The target is a plasmid stabilization system protein from Myxococcota.

Target sequence: MRLRFHPLARIEYVEAIVYLEQRREGYGERFEAEVDAVLDRARHFPRSGAQVPGFPSQVDVRAFPLRVFRYTLMVGFEGDSAVVYAVAHQQRRPSYWKDRA

Starting nanobody (VHH), numbered sequentially along the chain: DVQLVESGGGLVQPGGSLRLSCAASGFTFSGYTMGWFRQAPGKEREFIGSIRLLTGKVFYAVSEKGRFTISRDNSKNTLYLQMNSLRPEDTAVYYCAAAEYGPYEENFPYWGQGTLVTVSS

Predicted complex (target, then binder):
Amino acid sequence: MRLRFHPLARIEYVEAIVYLEQRREGYGERFEAEVDAVLDRARHFPRSGAQVPGFPSQVDVRAFPLRVFRYTLMVGFEGDSAVVYAVAHQQRRPSYWKDRA
Amino acid sequence: DVQLVESGGGLVQPGGSLRLSCAASGFTFSGYTMGWFRQAPGKEREFIGSIRLLTGKVFYAVSEKGRFTISRDNSKNTLYLQMNSLRPEDTAVYYCAAAEYGPYEENFPYWGQGTLVTVSS
């Protein structure tokens, strides 16, 4: 399964890394590592994420929260491909990203 | 489109050094991982190591220690492999590759064409 980032999600991903590294040295690398593990799990087990309602039936969108950092990865699955639609800080409005999908 | 072009390959004597370059284009610099692989004649492709472009964190394959150094220059969108103390068994086609996340060696969808390194004996 091929996974890519929506352009706005990539911006959020980079911004999160920079922000966390500024708060404490090494936090950016730890965030990268946790995102890697979560995305690898999402690729292999798409249905392990909580289903997000409001999308056409051919697009299955799931939420994958990080444990250490307060972010959630919003991932859409269609056929043999996946798109990260958001790298969402958990304090943001829950549906701010939904028009990306 | 993601494009990766390796250069710097050639003939080198045992014990010598060589620096490979990989020019990348077609993607924004941040958030990607890049890596080096090689394939000797008649052998399977072998992972050497990878680097996170944003943070500069490097991960080396367990089998590669002390002789090879991975670096990058983000202003030039260029990945480097410094190879020291070269041996005849390092003769291979060297490839750079890129991935949107992770250091996972099996998850590199973008590949260069390769550059040949020959270590003569």
């Amino acid at each position: 399964m091929r996974l890519r980032f929506h352009p706005l999600a990539r911006i959020e991903y980079v911004e999160a890394i920079v922000y966390l590294e500024q708060r404490r040295e090494g936090y950016g690398e730890r965030f990268e590592a946790e995102v890697d593990a979560v995305l690898d799990r999402a690729r292999h087990f798409p249905r392990s994420g909580a289903q997000v309602p409001g999308f056409p039936s051919q697009v299955d969108v799931r939420a994958f929260p990080l444990r250490v950092f307060r972010y959630t990865l919003m991932v859409g699955f269609e056929g043999d491909s996946a798109v990260v639609y958001a790298v969402a800080h958990q304090q943001r409005r829950p549906s701010y990203w939904k028009d990306r999908a | 489109d993601v494009q990766l072009v390796e250069s710097g390959g050639g003939l080198v004597q045992p014990g010598g050094s060589l620096r490979l370059s990989c020019a990348a284009s077609g993607f924004t610099f941040s958030g990607y991982t890049m890596g080096w692989f090689r394939q000797a004649p008649g052998k399977e492709r072998e992972f050497i190591g990878s680097i996170r472009l944003l943070t500069g964190k490097v991960f080396y394959a367990v089998s590669e220690k002390g002789r090879f150094t991975i670096s990058r220059d983000n202003s030039k969108n260029t990945l480097y492999l410094q190879m020291n103390s070269l041996r005849p068994e390092d003769t291979a086609v060297y490839y750079c590759a890129a991935a949107e996340y992770g250091p996972y060696e099996e998850n590199f969808p973008y590949w260069g064409q390769g550059t040949l390194v020959t270590v003569s004996s």

All structures and effects described here are computed predictions, and none has been checked by experiment.

The first mutant, P109D in CDR3, is predicted to strengthen binding relative to the starting nanobody. Binder Pro109 lies against Arg2 on a strand of the target, and aspartate keeps this contact. Elsewhere in the loop, Tyr101 comes to rest on target Asp36, while Pro103 loses contact with that residue and Tyr104 with both Asp36 and Asp40 of the target. A negative charge beside an arginine is a plausible source of the gain, although no salt bridge appears in this model and the changes along the loop may also contribute. P109D becomes the baseline.

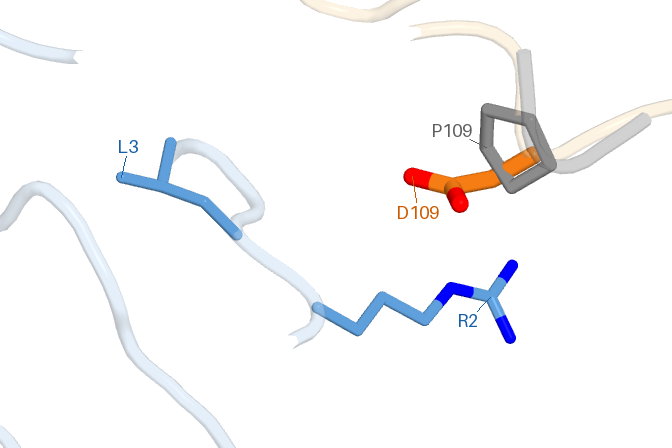
P109D near target Arg2 and Leu3, with the old side chain in gray, the new one in orange and target residues in blue. Here and below, any dashes link polar atoms that lie close in one sampled model; the description keeps to bonds found in a majority of the models.

On this baseline, the predicted effect of E100D in CDR3 is negative. Binder Glu100 lies along target Arg4 and Phe5, hydrogen-bonds to the Phe5 backbone, and holds target Arg10 through both a salt bridge and a hydrogen bond from its own backbone. Aspartate preserves all of this except the bond to Phe5. Being one methylene shorter, it probably cannot reach the strand while also pairing with Arg10 on the helix. A salt bridge forms between binder Asp109 and target Arg2 but does not make up the difference, so Glu100 stays.

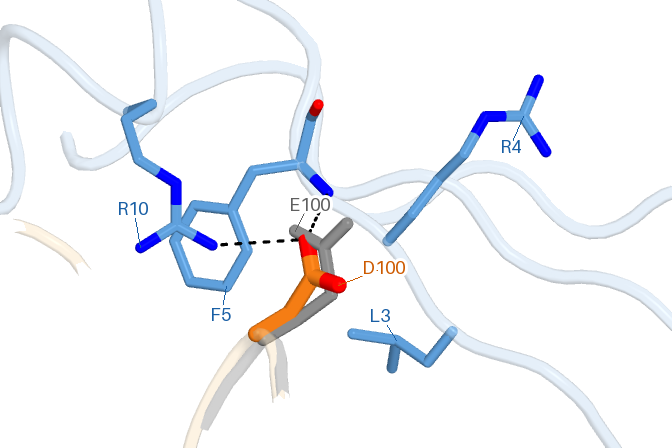
E100D with target Leu3, Arg4, Phe5 and Arg10.

With Y110F, also in CDR3, the modelled interaction gets weaker. Binder Tyr110 rests against target Arg2 in the baseline, whereas phenylalanine only grazes it. The two side chains differ by just the hydroxyl, which suggests that this polar group helps keep the ring engaged with the arginine. The hydrogen bond between Tyr110 and Arg2 in the starting model is consistent with that reading. Tyrosine is retained.

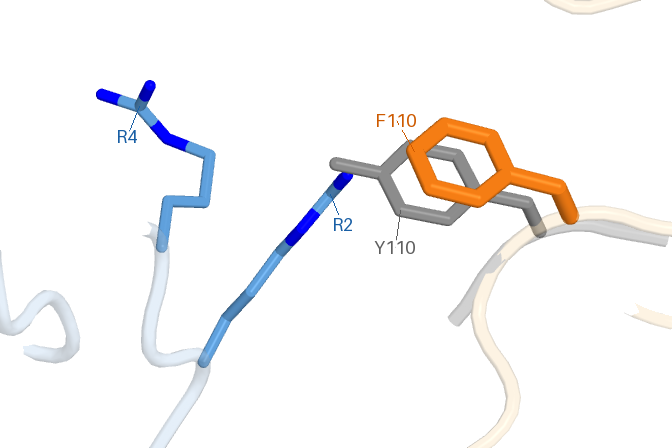
Y110F beside target Arg2 and Arg4.

The CDR1 mutation Y32E is predicted to weaken binding greatly. Binder Tyr32 packs against target Arg10, and with glutamate in its place the nanobody can no longer be positioned reliably on the target. An acid might seem a natural partner for arginine, but Arg10 already pairs with binder Glu100. The mutation probably removes a flat surface that supports the arginine, and may also bring like charges together. It is not carried forward.

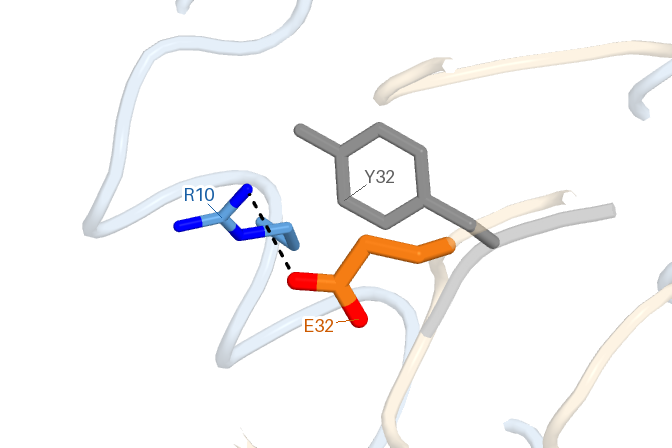
Y32E next to target Arg10.

L54N, in CDR2, has a strongly negative predicted effect. Binder Leu54 sits on Val14 and Ile17, a hydrophobic patch on a target helix, and the asparagine mutant yields no dependable binding arrangement. Asparagine is not far from leucine in shape, so polarity is the likely problem: an amide placed against these aliphatic side chains would give up hydrogen bonds to water and get none from them in return. The baseline is unchanged.

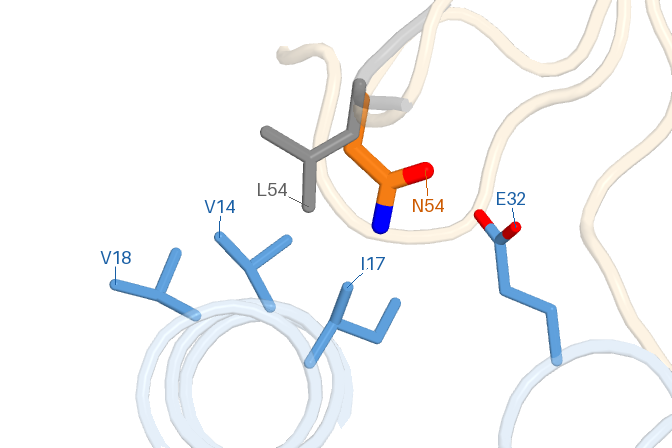
L54N laid onto the baseline pose, with target Val14, Ile17, Val18 and Glu32.

The modelled interaction becomes much weaker with G102R in CDR3. Binder Gly102 hydrogen-bonds through its backbone to target Asp36, whereas the placement of the mutant is uncertain. Although arginine complements the charge of Asp36, a backbone bond requires the loop to approach the helix closely, which may leave no room for a long side chain. Glycine also permits backbone angles that are costly for other residues. This mutant cannot distinguish the two explanations, and Gly102 is kept.

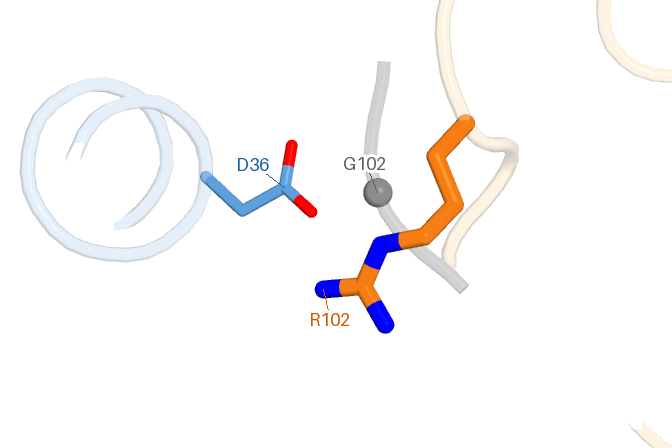
G102R alongside target Asp36.

R52H in CDR2 is predicted to weaken binding substantially. In the baseline, binder Arg52 lies against target Glu32 and forms salt bridges with Glu32 and Asp36, one helical turn apart. With histidine, no well-defined complex emerges. Histidine is shorter and mostly uncharged at neutral pH, so it probably offers neither the reach nor the charge that this acidic surface favors. The mutation is set aside.

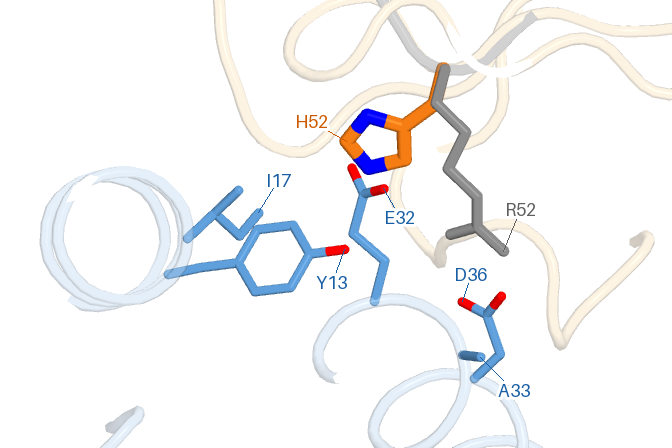
R52H superimposed on the baseline pose, with target Tyr13, Ile17, Glu32, Ala33 and Asp36.

For R52K, at the same position, the predicted effect is strongly negative. Lysine still touches target Glu32 and pairs with Asp36, but the salt bridge to Glu32 is gone. CDR3 changes too: binder Glu100 loses its packing against target Phe5, and binder Tyr101 and Gly102 lose their hydrogen bonds to target Arg43 and Asp36, respectively. New salt bridges from binder Glu106 to target Arg43 and from binder Asp109 to target Arg2 do not compensate, nor does a contact between binder Tyr104 and Arg43. Positive charge alone therefore seems insufficient. The broad, planar guanidinium group of arginine may set a geometry on which neighboring contacts depend, and Arg52 remains.

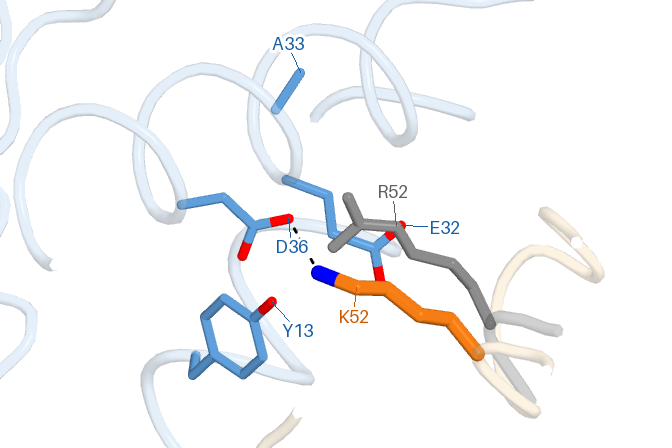
R52K among target Tyr13, Glu32, Ala33 and Asp36.

With L54V in CDR2, the modelled interaction gets stronger. Valine covers the same target residues as leucine, Val14 and Ile17, and elsewhere binder Asp109 gains a salt bridge to target Arg2. The local contacts do not explain the improvement, and that salt bridge also appears in the less favorable E100D and R52K mutants. Taken with L54N, the result suggests that the patch needs a nonpolar partner and may accommodate a compact, β-branched one more easily. The baseline is now L54V/P109D.

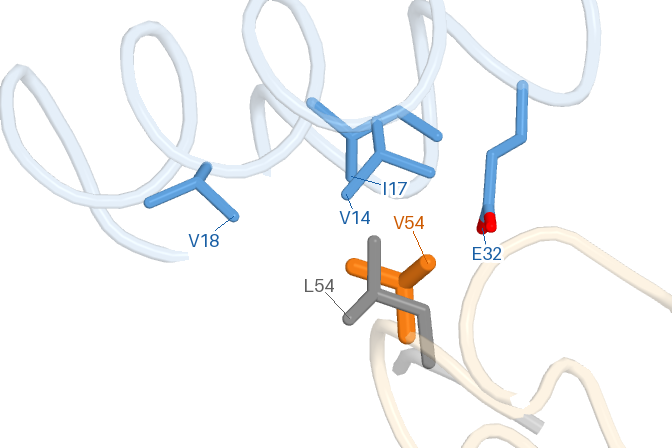
L54V with target Val14, Ile17, Val18 and Glu32.

Against the new baseline, R52T is predicted to weaken binding markedly. Threonine keeps contact with target Glu32 but cannot form the salt bridge that arginine makes with target Asp36. The adjacent binder residue, Leu53, now lies against target Tyr13 and Glu32 and makes a backbone hydrogen bond to the latter. Meanwhile, binder Val54 loses target Val14, and the hydrogen bonds from binder Thr55 to target Glu32 and from binder Tyr101 to target Asp40 disappear. CDR2 appears to settle differently without the arginine, at a cost that extends into CDR3. The mutation is dropped.

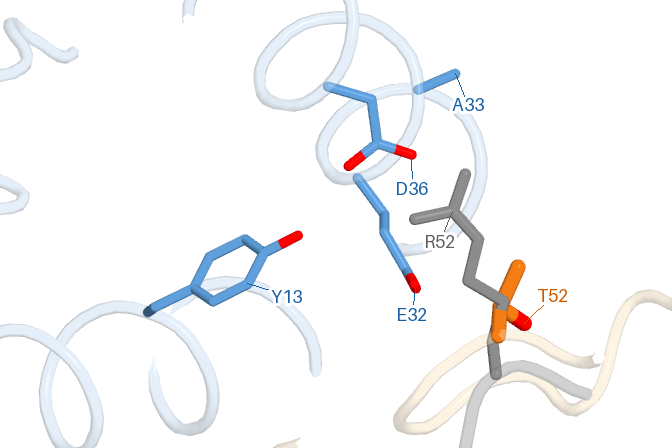
R52T near target Tyr13, Glu32, Ala33 and Asp36.

The CDR3 mutation Y101G has a large negative predicted effect. Binder Tyr101 nestles among target Leu3, Asp36, Leu39 and Arg43 and hydrogen-bonds to Asp40 and Arg43, thereby touching both the strand and a helix. The glycine mutant has no reliable bound orientation. Losing the ring and its hydroxyl presumably empties this site, and the added backbone flexibility could loosen the loop further. Tyr101 stays in the baseline.

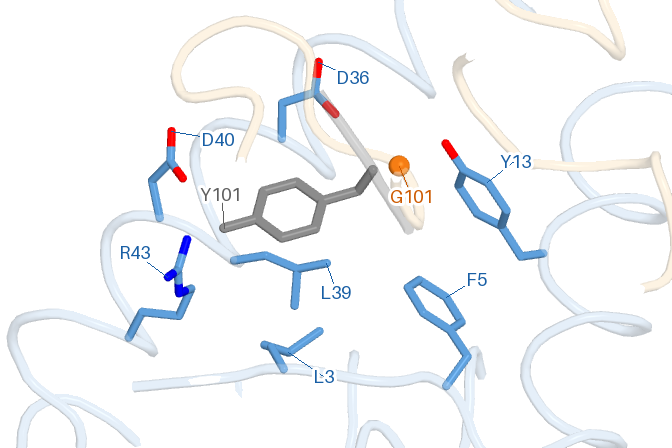
Y101G laid onto the baseline pose, with target Leu3, Phe5, Tyr13, Asp36, Leu39, Asp40 and Arg43.

For Y32H in CDR1, the predicted effect is essentially neutral. Histidine lies against target Arg10 just as binder Tyr32 does. In light of Y32E, this suggests that the position needs a flat ring against the arginine and that the tyrosine hydroxyl is dispensable here, unlike at binder position 110. With no clear advantage to histidine, the baseline keeps Tyr32.

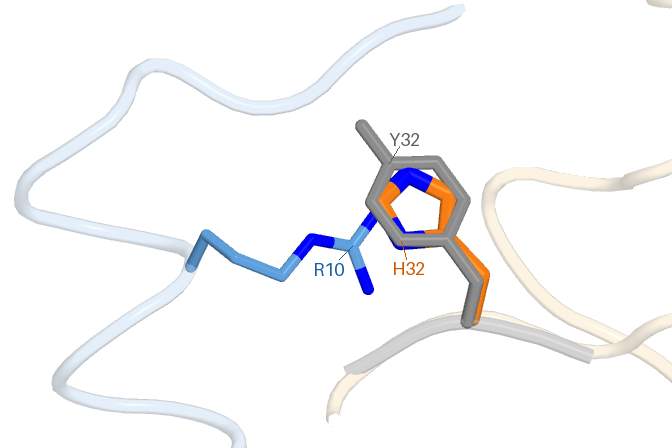
Y32H beside target Arg10.

G31I, at the neighboring CDR1 position, makes the modelled interaction far weaker. Binder Gly31 uses its backbone to hydrogen-bond to target Arg10, and the isoleucine mutant cannot be placed on the target with confidence. A bulky, β-branched side chain may obstruct this close approach or disfavor the loop conformation that presents the backbone to the arginine. Glycine is retained.

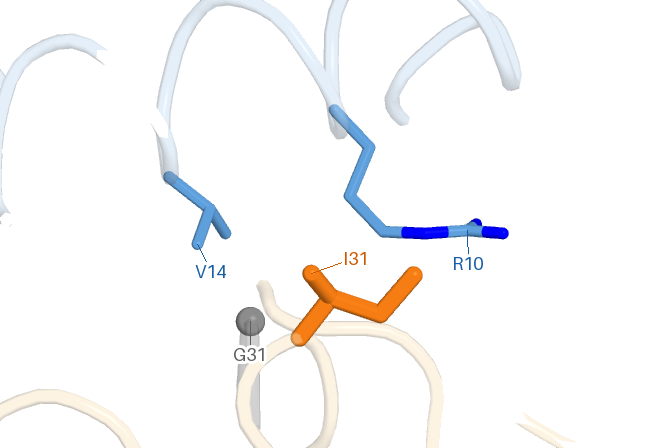
G31I with target Arg10 and Val14.

R52I in CDR2 is predicted to weaken binding severely. Where binder Arg52 contacts target Glu32 and pairs with Asp36, isoleucine offers only a shorter hydrocarbon side chain, and no trustworthy complex results. Histidine, lysine, threonine and isoleucine thus all fall well short at this position. The simplest inference is that the acidic helix favors the combination of length, charge and hydrogen-bonding geometry found in arginine, which is kept.

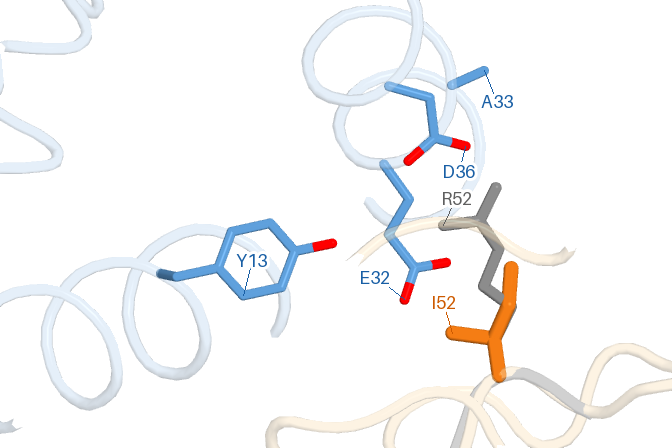
R52I superimposed on the baseline pose, with target Tyr13, Glu32, Ala33 and Asp36.

The predicted effect of L53P, also in CDR2, is positive. Binder Leu53 has no persistent contact with the target in the baseline, and proline only brushes target Tyr13 and Glu32, so direct contacts explain little of the gain. Proline restricts the backbone, and here it lies between binder Arg52 and Val54, both sensitive to substitution. It may help hold them in a conformation suited to the target. The mutation is carried forward, making L53P/L54V/P109D the baseline.

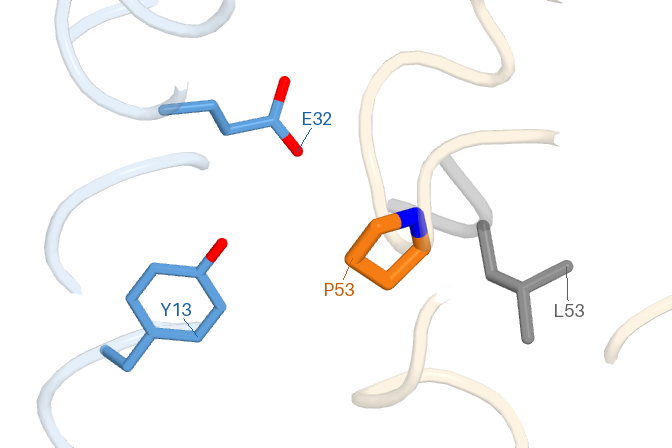
L53P near target Tyr13 and Glu32.

With E100W in CDR3, the modelled interaction gets much weaker. Binder Glu100 links the backbone of target Phe5 to target Arg10 while lying along Arg4 and Phe5, and the tryptophan mutant has no well-determined position on the target. Tryptophan lacks the carboxylate needed for this link, and its bulk may be hard to fit beside the strand. Together with E100D, this points to a need for both the charge and the length of glutamate. The baseline stands.

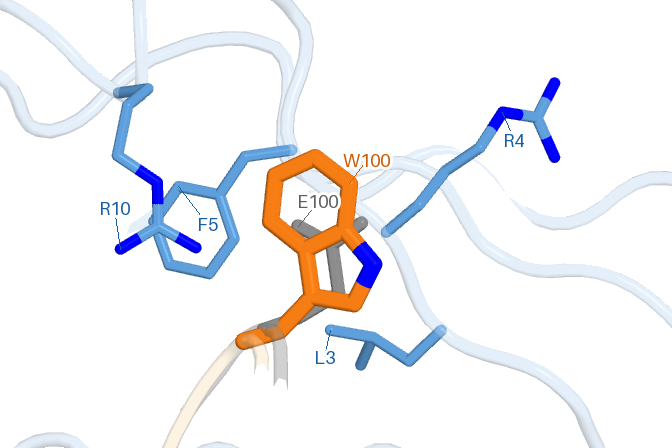
E100W among target Leu3, Arg4, Phe5 and Arg10.

The best design in the series is L53P/L54V/P109D. Its interface is modelled with confidence, and it is predicted to bind much more strongly than the starting nanobody.

Final sequence: DVQLVESGGGLVQPGGSLRLSCAASGFTFSGYTMGWFRQAPGKEREFIGSIRPVTGKVFYAVSEKGRFTISRDNSKNTLYLQMNSLRPEDTAVYYCAAAEYGPYEENFDYWGQGTLVTVSS

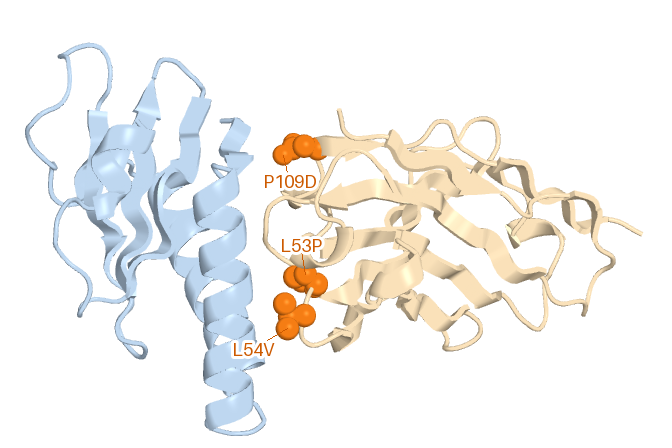
The whole final complex, with the target in pale blue, the binder in pale orange and the side chains changed by L53P/L54V/P109D as orange spheres.

The predictions favor a binder that engages the target's N-terminal strand and helices together. On the acidic helical face, they favor arginine at binder position 52 to pair with target Asp36, glycine at 102 to bring the backbone up to the same residue, and tyrosine at 101 to pack against target Leu3 and Leu39 while hydrogen-bonding to Asp40 and Arg43. In the final model, binder Thr55 also hydrogen-bonds to target Glu32 and binder Lys57 pairs with target Glu29, although neither position is varied here. The hydrophobic patch at target Val14 and Ile17 is best matched by a compact nonpolar residue at binder position 54, with valine ahead of leucine. Proline is preferred to leucine at 53, possibly for its effect on loop shape.

Around target Arg10, the models favor glycine at binder position 31, a ring such as tyrosine or histidine at 32, and glutamate at 100, which also reaches the backbone of target Phe5. At target Arg2, they favor aspartate at binder position 109 and tyrosine at 110. They argue against replacing binder Arg52, even with lysine, putting large side chains on Gly31 or Gly102, shortening Glu100 or exchanging it for a bulky aromatic, and removing the Tyr101 side chain or the Tyr110 hydroxyl. They also disfavor a polar amide on the hydrophobic patch, and a complementary charge introduced at the expense of a well-placed ring or glycine.